The target is acylphosphatase from Helicobacter.

Target sequence: MIKTLKIKVTGKVQGVGYRKFSKAKADALKITGWSKNLSDGSVEIYAQGDGVHLENFLSLLKTGPIKAQVEDVKFETIADQNFSHFEILE

Starting antibody Fv, numbered sequentially along each chain: VH: EVQLVQSGAEVKKPGASVKVSCKASGYTFTTSHMHWVRQAPGQGLEWIGGIYPGNGYTIYRRKFQGRVTMTADTSTSTVYMELSSLRSEDTAVYYCARDTYSAFAYWGQGTLVTVSS VL: DVQVTQSPSSLSASVGDRVTITCRSSQSLSSLLFRLLLSWYLHKPGKAPQLLIYEASKRASGVPDRFSGSGSGTDFTLTISSLQPEDFATYYCMQVYTDTATFGQGTKVEIK

Structure prediction before any mutation:
């Protein structure tokens, strides 16, 4: 089943390749949406895809790239949106 | 504003098929799952299956696999559920429901299907 | 398939009573996502079911705050803090796991 998640990642997660990591994993899992750095130092992610693939994606986000220190990954289900691909937003 | 309007009541004989429609409005039809749920007299709610109208992908409860077919017509924003080889125990009210937040927030009015000899 | 069992199957109550209904899943839910995907519905004869609670504890739009949900994983609870006349109905939980949905058998709340 297709689901859409709004995700917030906290910790040492900016300037460490986190958004590139999230895009690579999303593309591999056929997840659409976007990732964006927020002014509070967190990374915000909208992710749409199959529920099992989203489960795997959440697990990968909790690990992050080698240079990241992930403190928390919070998410909620939201209404489906129209995404064609996963992009990095500036 | 979200509305799900179902086709009218049906009376069928055992062994026949029934096709129930659900016309959707007030949201983006192709980006929400549509589910079918039934309730037989004196019984609880029973999930039958769902369809994603954006790609036509269907999932059916194992009990109904081989007897149920769900289709979507994006030009009319309508989902169909066809149940074949009807038995008296298929007598039920059939509901369509829109998946929102992995829950069924919007429901059609229900369609009574009566299967009798 | 996931099995979902509600308790009690029925209860009798008066207006103003606090009512608690439980829902138990047969699956071990170590899942990050699916452990939260349980919803509660109110159903009256002749009417479509009404969503009360989604994602275990979130109140649907327009649902009075006397309805609350809690739990995750295998054990979930719906609480009605002060039963109203319109609350006499059958209540269902529904769990989403992977690509299937499963309703509990229902709990009938009757007027005493």
């Amino acid at each position: 089943m297709i689901k859409t998640l709004k995700i917030k990642v906290t910790g040492k997660v900016q300037g460490v390749g986190y958004r590139k990591f999230s895009k690579a994993k999303a593309d591999a899992l056929k997840i659409t949406g976007w990732s964006k750095n927020l002014s509070d130092g967190s990374v915000e992610i909208y992710a749409q895809g199959d529920g099992v693939h989203l489960e795997n994606f959440l697990s990968l986000l909790k690990t992050g790239p080698i240079k990241a220190q992930v403190e928390d990954v919070k998410f909620e289900t939201i209404a489906d949106q129209n995404f064609s691909h996963f992009e990095i937003l500036e | 504003e979200v509305q799900l309007v179902q086709s009218g009541a049906e009376v069928k004989k055992p062994g026949a098929s029934v096709k129930v429609s659900c016309k959707a409005s007030g949201y983006t039809f192709t980006t929400s799952h549509m589910h079918w749920v039934r309730q037989a007299p004196g019984q609880g709610l029973e999930w039958i299956g769902g369809i994603y109208p954006g790609n036509g992908y269907t999932i059916y409860r194992r009990k109904f696999q081989g007897r149920v077919t769900m289709t979507a017509d994006t030009s009319t924003s309508t989902v169909y559920m066809e149940l074949s080889s009807l038995r008296s125990e298929d007598t039920a009210v059939y509901y369509c429901a829109r998946d929102t937040y992995s829950a069924f927030a919007y429901w059609g009015q229900g369609t009574l299907v009566t299967v009798s000899s | 398939d996931v099995q979902v069992t509600q308790s009690p199957s029925s209860l009798s109550a008066s207006v103003g009573d606090r009512v608690t209904i439980t829902c138990r899943s047969s699956q071990s839910l170590s899942s990050l996502l699916f452990r939260l995907l349980l919803s509660w519905y109110l159903h009256k004869p002749g009417k479509a079911p009404q969503l009360l609670i989604y994602e275990a504890s979130k109140r649907a739009s327009g649902v009075p705050d006397r309805f609350s949900g809690s739990g995750s994983g295998t054990d979930f609870t719906l609480t009605i803090s002060s039963l109203q006349p319109e609350d006499f109905a059958t209540y269902y939980c529904m769990q989403v796991y992977t690509d299937t949905a499963t309703f509990g058998q229902g709990t009938k709340v009757e007027i005493k």

All structures and outcomes here are computed predictions, not laboratory measurements.

Problem 1. Heavy Thr31, in CDR-H1, grazes target Asp80, Gln81 and Asn82. What does isoleucine in its place do?

Solution. It ranks far lower, and the starting design remains the incumbent. No reliable binding pose emerges, so contacts cannot explain the drop.

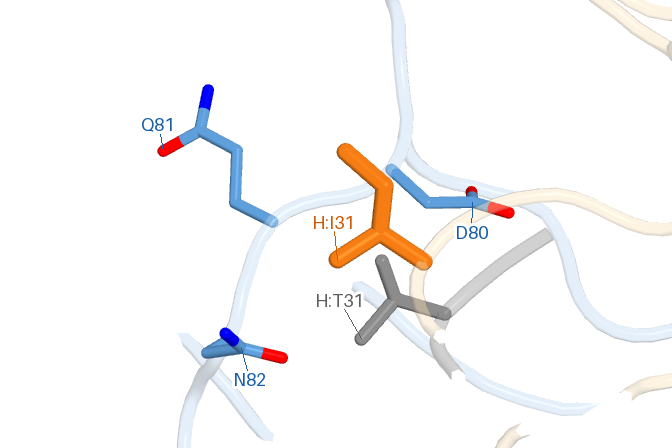
Isoleucine (orange) in place of heavy Thr31 (gray), with target Asp80, Gln81 and Asn82 (blue). Here and below, any dashes link polar atoms that lie close in one sampled model; the text follows the consensus of the predictions, so the two can differ.

Problem 2. Light Glu55, in CDR-L2, hydrogen-bonds to the backbone and side chain of target Thr77, on a strand. How does leucine in its place fare?

Solution. Computed binding goes up, making this the incumbent. Leucine rests against Thr77 and heavy Ile59 meets target Met1, while light Lys58 loses its salt bridge to target Glu76. Nonpolar contact may serve better here than hydrogen bonds that require a charged group to shed water.

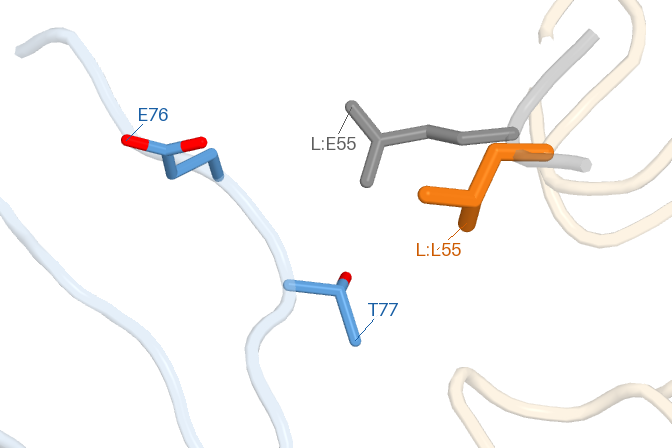
Leucine in place of light Glu55, with target Glu76 and Thr77.

Problem 3. In this incumbent, heavy Thr31 brushes target Asp80 and Gln81. What does isoleucine in its place do now?

Solution. The ranking hardly moves, and threonine stays. Isoleucine lies against Asp80 to no evident benefit. The contacts do not explain why the same change fares so differently in the two backgrounds.

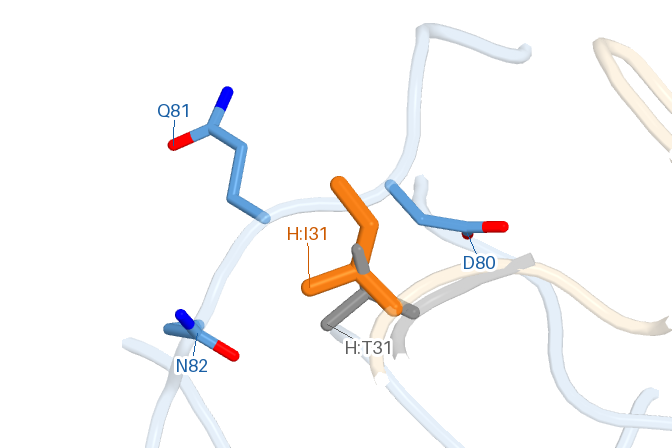
Isoleucine in place of heavy Thr31, with target Asp80, Gln81 and Asn82.

Problem 4. Heavy Ser102, in CDR-H3, hydrogen-bonds to target Lys3. What follows from aspartate in place of Ser102?

Solution. The change is predicted to impair binding and is dropped. Aspartate forms a salt bridge with Lys3, but the surrounding contacts shift: some appear, while heavy Trp47, heavy Tyr101 and light Leu32 let go of target Met1, Ala79 and Lys62, respectively. That rearrangement, or the cost of burying a charge, may outweigh the bridge.

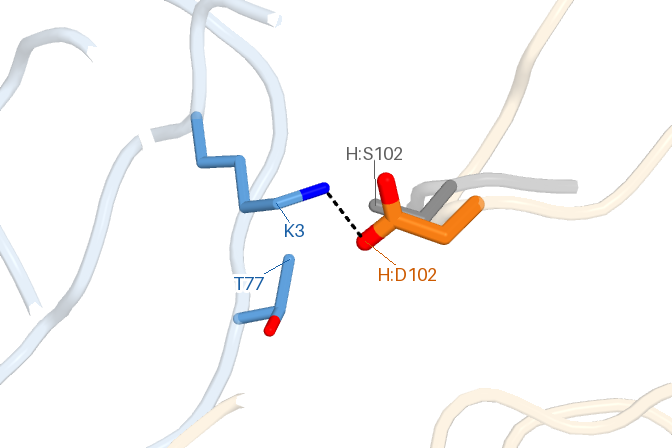
Aspartate in place of heavy Ser102, with target Lys3 and Thr77.

Problem 5. Light Ser31, in CDR-L1, hydrogen-bonds to Glu55 on a target helix. How does glutamine in place of Ser31 compare?

Solution. It ranks lower, so serine stays. Glutamine touches target Glu55 without the hydrogen bond, and light Leu33 trades target Gly51 for Phe75. The short hydroxyl side chain probably fits the distance to the carboxylate better.

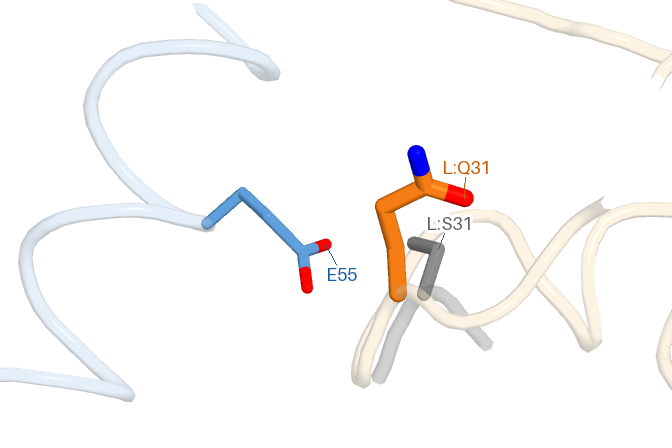
Glutamine in place of light Ser31, with target Glu55.

Problem 6. Light Leu37, in CDR-L1, lies against target Lys3. What happens with threonine in place of Leu37?

Solution. Computed binding goes down sharply, and leucine is kept. The complex cannot be modelled with confidence. Threonine, shorter and more polar, may fail to cover the hydrocarbon stretch of the lysine.

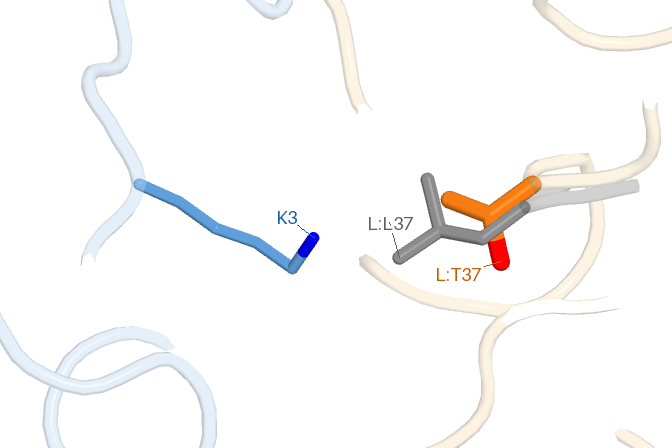
Threonine in place of light Leu37, with target Lys3.

Problem 7. Heavy His33, in CDR-H1, contacts target Met1 and Ile2 and hydrogen-bonds to the Ile2 backbone. What does leucine in place of His33 do?

Solution. The variant is predicted to bind far worse, and the incumbent holds. There is no dependable pose to inspect, but leucine's side chain cannot hydrogen-bond, which is a plausible cause.

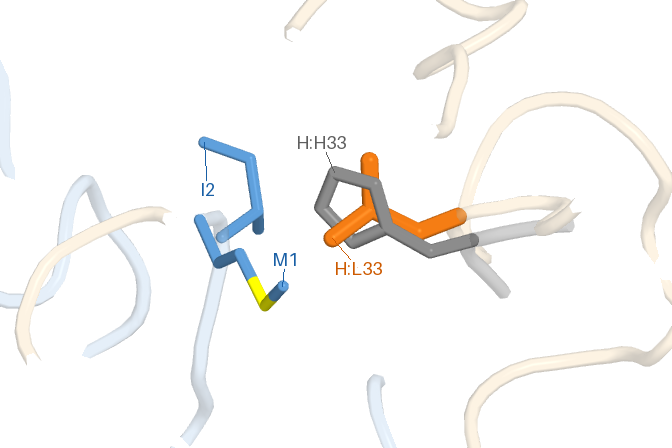
Leucine in place of heavy His33, with target Met1 and Ile2.

Problem 8. Heavy Thr31 still just reaches target Asp80 and Gln81. How does tyrosine in its place rank?

Solution. It comes out about level and is not adopted. The ring settles against target Gln81 and Asn82, suggesting that extra packing on this polar loop is worth little.

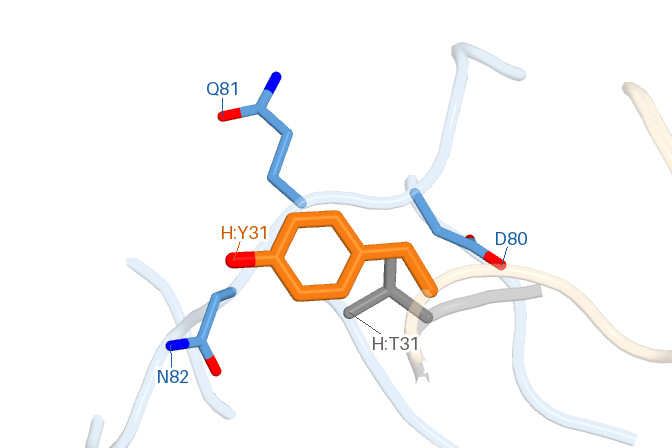
Tyrosine in place of heavy Thr31, with target Asp80, Gln81 and Asn82.

Problem 9. What about asparagine in place of heavy Thr31, at the same glancing contact with target Asp80 and Gln81?

Solution. Predicted binding is essentially unchanged, so threonine remains. Asparagine only skims target Asp80, Gln81 and Asn82. In this incumbent, the position seems indifferent among the aliphatic, aromatic and polar side chains tried.

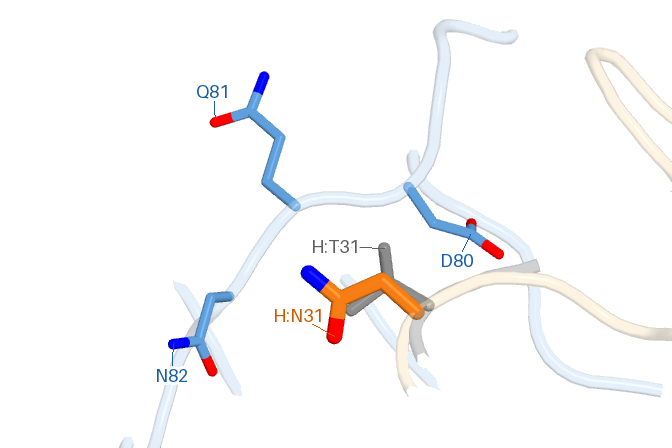
Asparagine in place of heavy Thr31, with target Asp80, Gln81 and Asn82.

Problem 10. Heavy His33 sits against target Met1 and Ile2, bonding to the latter's backbone. What comes of serine in its place?

Solution. This trial ranks far lower, and histidine stays. No trustworthy pose results. Serine can hydrogen-bond, but it is probably too short to reach the backbone or replace the ring's packing.

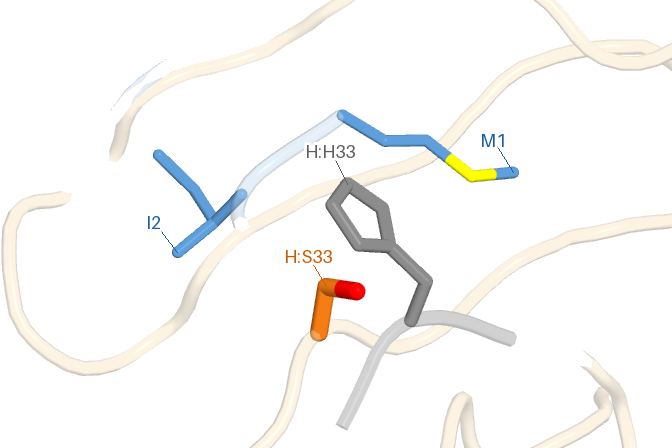
Serine in place of heavy His33, with target Met1 and Ile2.

Problem 11. Light Asp99, in CDR-L3, hydrogen-bonds to the backbone of target Met1 and lies near target Asp50, another negative charge. What does glycine in place of Asp99 do?

Solution. It is predicted to impair binding severely and is discarded. The placement of the antibody becomes uncertain. Losing the hydrogen bond and loosening the loop may cost more than relieving the repulsion saves.

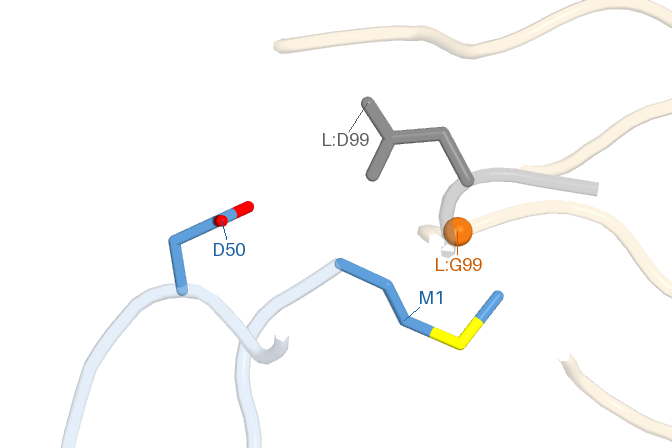
Glycine in place of light Asp99, with target Met1 and Asp50.

Problem 12. Light Phe34, in CDR-L1, covers target Gly51 and Val52 at the start of a helix. How does serine in place of Phe34 fare?

Solution. Computed binding falls steeply, leaving the incumbent in place. The prediction settles on no convincing arrangement. Glycine leaves a flat patch of helix that a ring can cover, and a small polar serine presumably cannot.

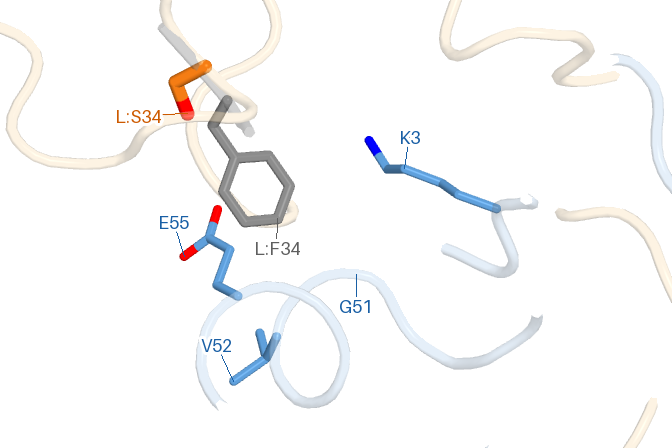
Serine in place of light Phe34, with target Lys3, Gly51, Val52 and Glu55.

Problem 13. Heavy Ser32, in CDR-H1, makes faint contact with target Asp80. What is the effect of glycine in place of Ser32?

Solution. This design is predicted to bind better and becomes the incumbent. Both the glycine backbone and heavy Tyr52 now hydrogen-bond to Asp80. Removing the side chain likely gives the loop the room or flexibility to approach it.

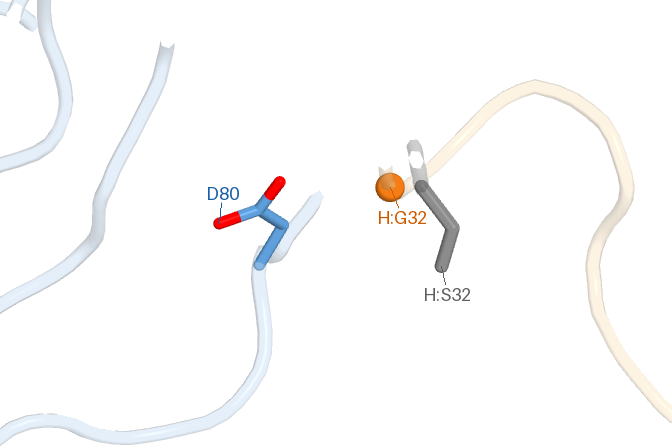
Glycine in place of heavy Ser32, with target Asp80.

Problem 14. Beside the new glycine, heavy His33 touches target Met1 and hydrogen-bonds to the backbone of target Ile2. What does leucine in place of His33 do here?

Solution. It ranks far lower, and histidine is retained. Leucine still meets Met1, but the bond to Ile2 is gone, as is the one from heavy Tyr52 to target Asp80. Together with the serine trial, this suggests that the position needs both reach and hydrogen bonding.

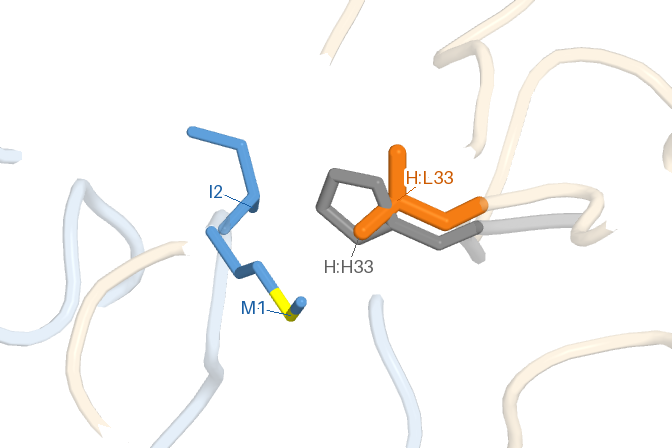
Leucine in place of heavy His33, with target Met1 and Ile2.

Problem 15. Light Val96, in CDR-L3, scarcely reaches target Met1 and Lys3. How does tyrosine in place of Val96 compare?

Solution. The change is predicted to improve binding and is kept. Tyrosine presses against Met1, and the CDR-H3 contacts shift. Heavy Thr100 takes over target Ala79 from heavy Tyr101, whose backbone now hydrogen-bonds to target Thr77. Heavy Ser102 gives up its bond to target Lys3 and meets Thr77, which light Leu55 leaves. The larger ring probably fills spare room beside Met1, though these shifts may also contribute.

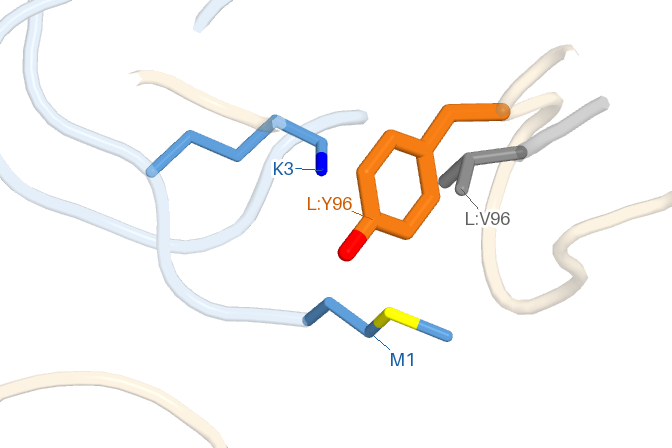
Tyrosine in place of light Val96, with target Met1 and Lys3.

The best design overall carries leucine in place of light Glu55, glycine in place of heavy Ser32 and tyrosine in place of light Val96. It ranks far higher than the start, and its interface is predicted with moderate confidence.

Final sequence: VH: EVQLVQSGAEVKKPGASVKVSCKASGYTFTTGHMHWVRQAPGQGLEWIGGIYPGNGYTIYRRKFQGRVTMTADTSTSTVYMELSSLRSEDTAVYYCARDTYSAFAYWGQGTLVTVSS VL: DVQVTQSPSSLSASVGDRVTITCRSSQSLSSLLFRLLLSWYLHKPGKAPQLLIYLASKRASGVPDRFSGSGSGTDFTLTISSLQPEDFATYYCMQYYTDTATFGQGTKVEIK

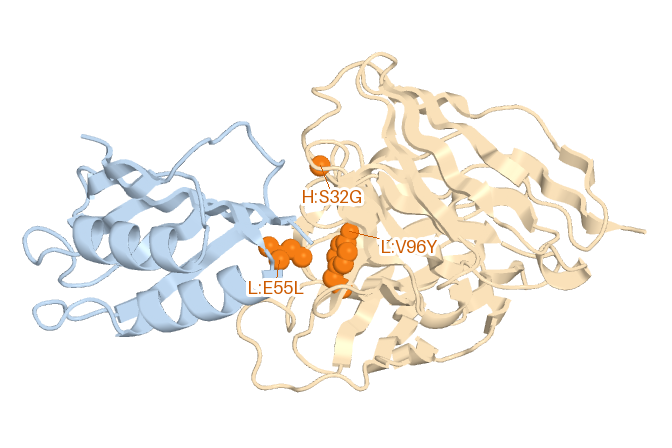
The final complex, with the target pale blue, the binder pale orange and the side chains that differ from the start as orange spheres.

The predictions favor a binder that encloses the target's N-terminus. Heavy His33, His35, Trp47 and Ile59 and light Tyr96 surround target Met1 with rings and nonpolar bulk, while heavy His33 and light Asp99 hydrogen-bond to the backbone there.

Along the target helix and neighboring strands, they favor large hydrophobic residues in CDR-L1, notably light Phe34 over target Gly51 and Val52 and light Leu37 against target Lys3, with a short hydrogen-bond donor, light Ser31, facing target Glu55. Near target Glu76 and Thr77, uncharged light Leu55 and heavy Ser102 are preferred to the acidic alternatives tried. At target Asp80, they favor heavy Gly32, with hydrogen bonds from its backbone and from heavy Tyr52.

They argue against small polar residues at light 34 and 37, glutamine at light 31, glycine at light 99, and leucine or serine at heavy 33. None of the replacements at heavy 31 brings a predicted gain, and a new salt bridge, as at heavy 102, is no guarantee of better computed binding.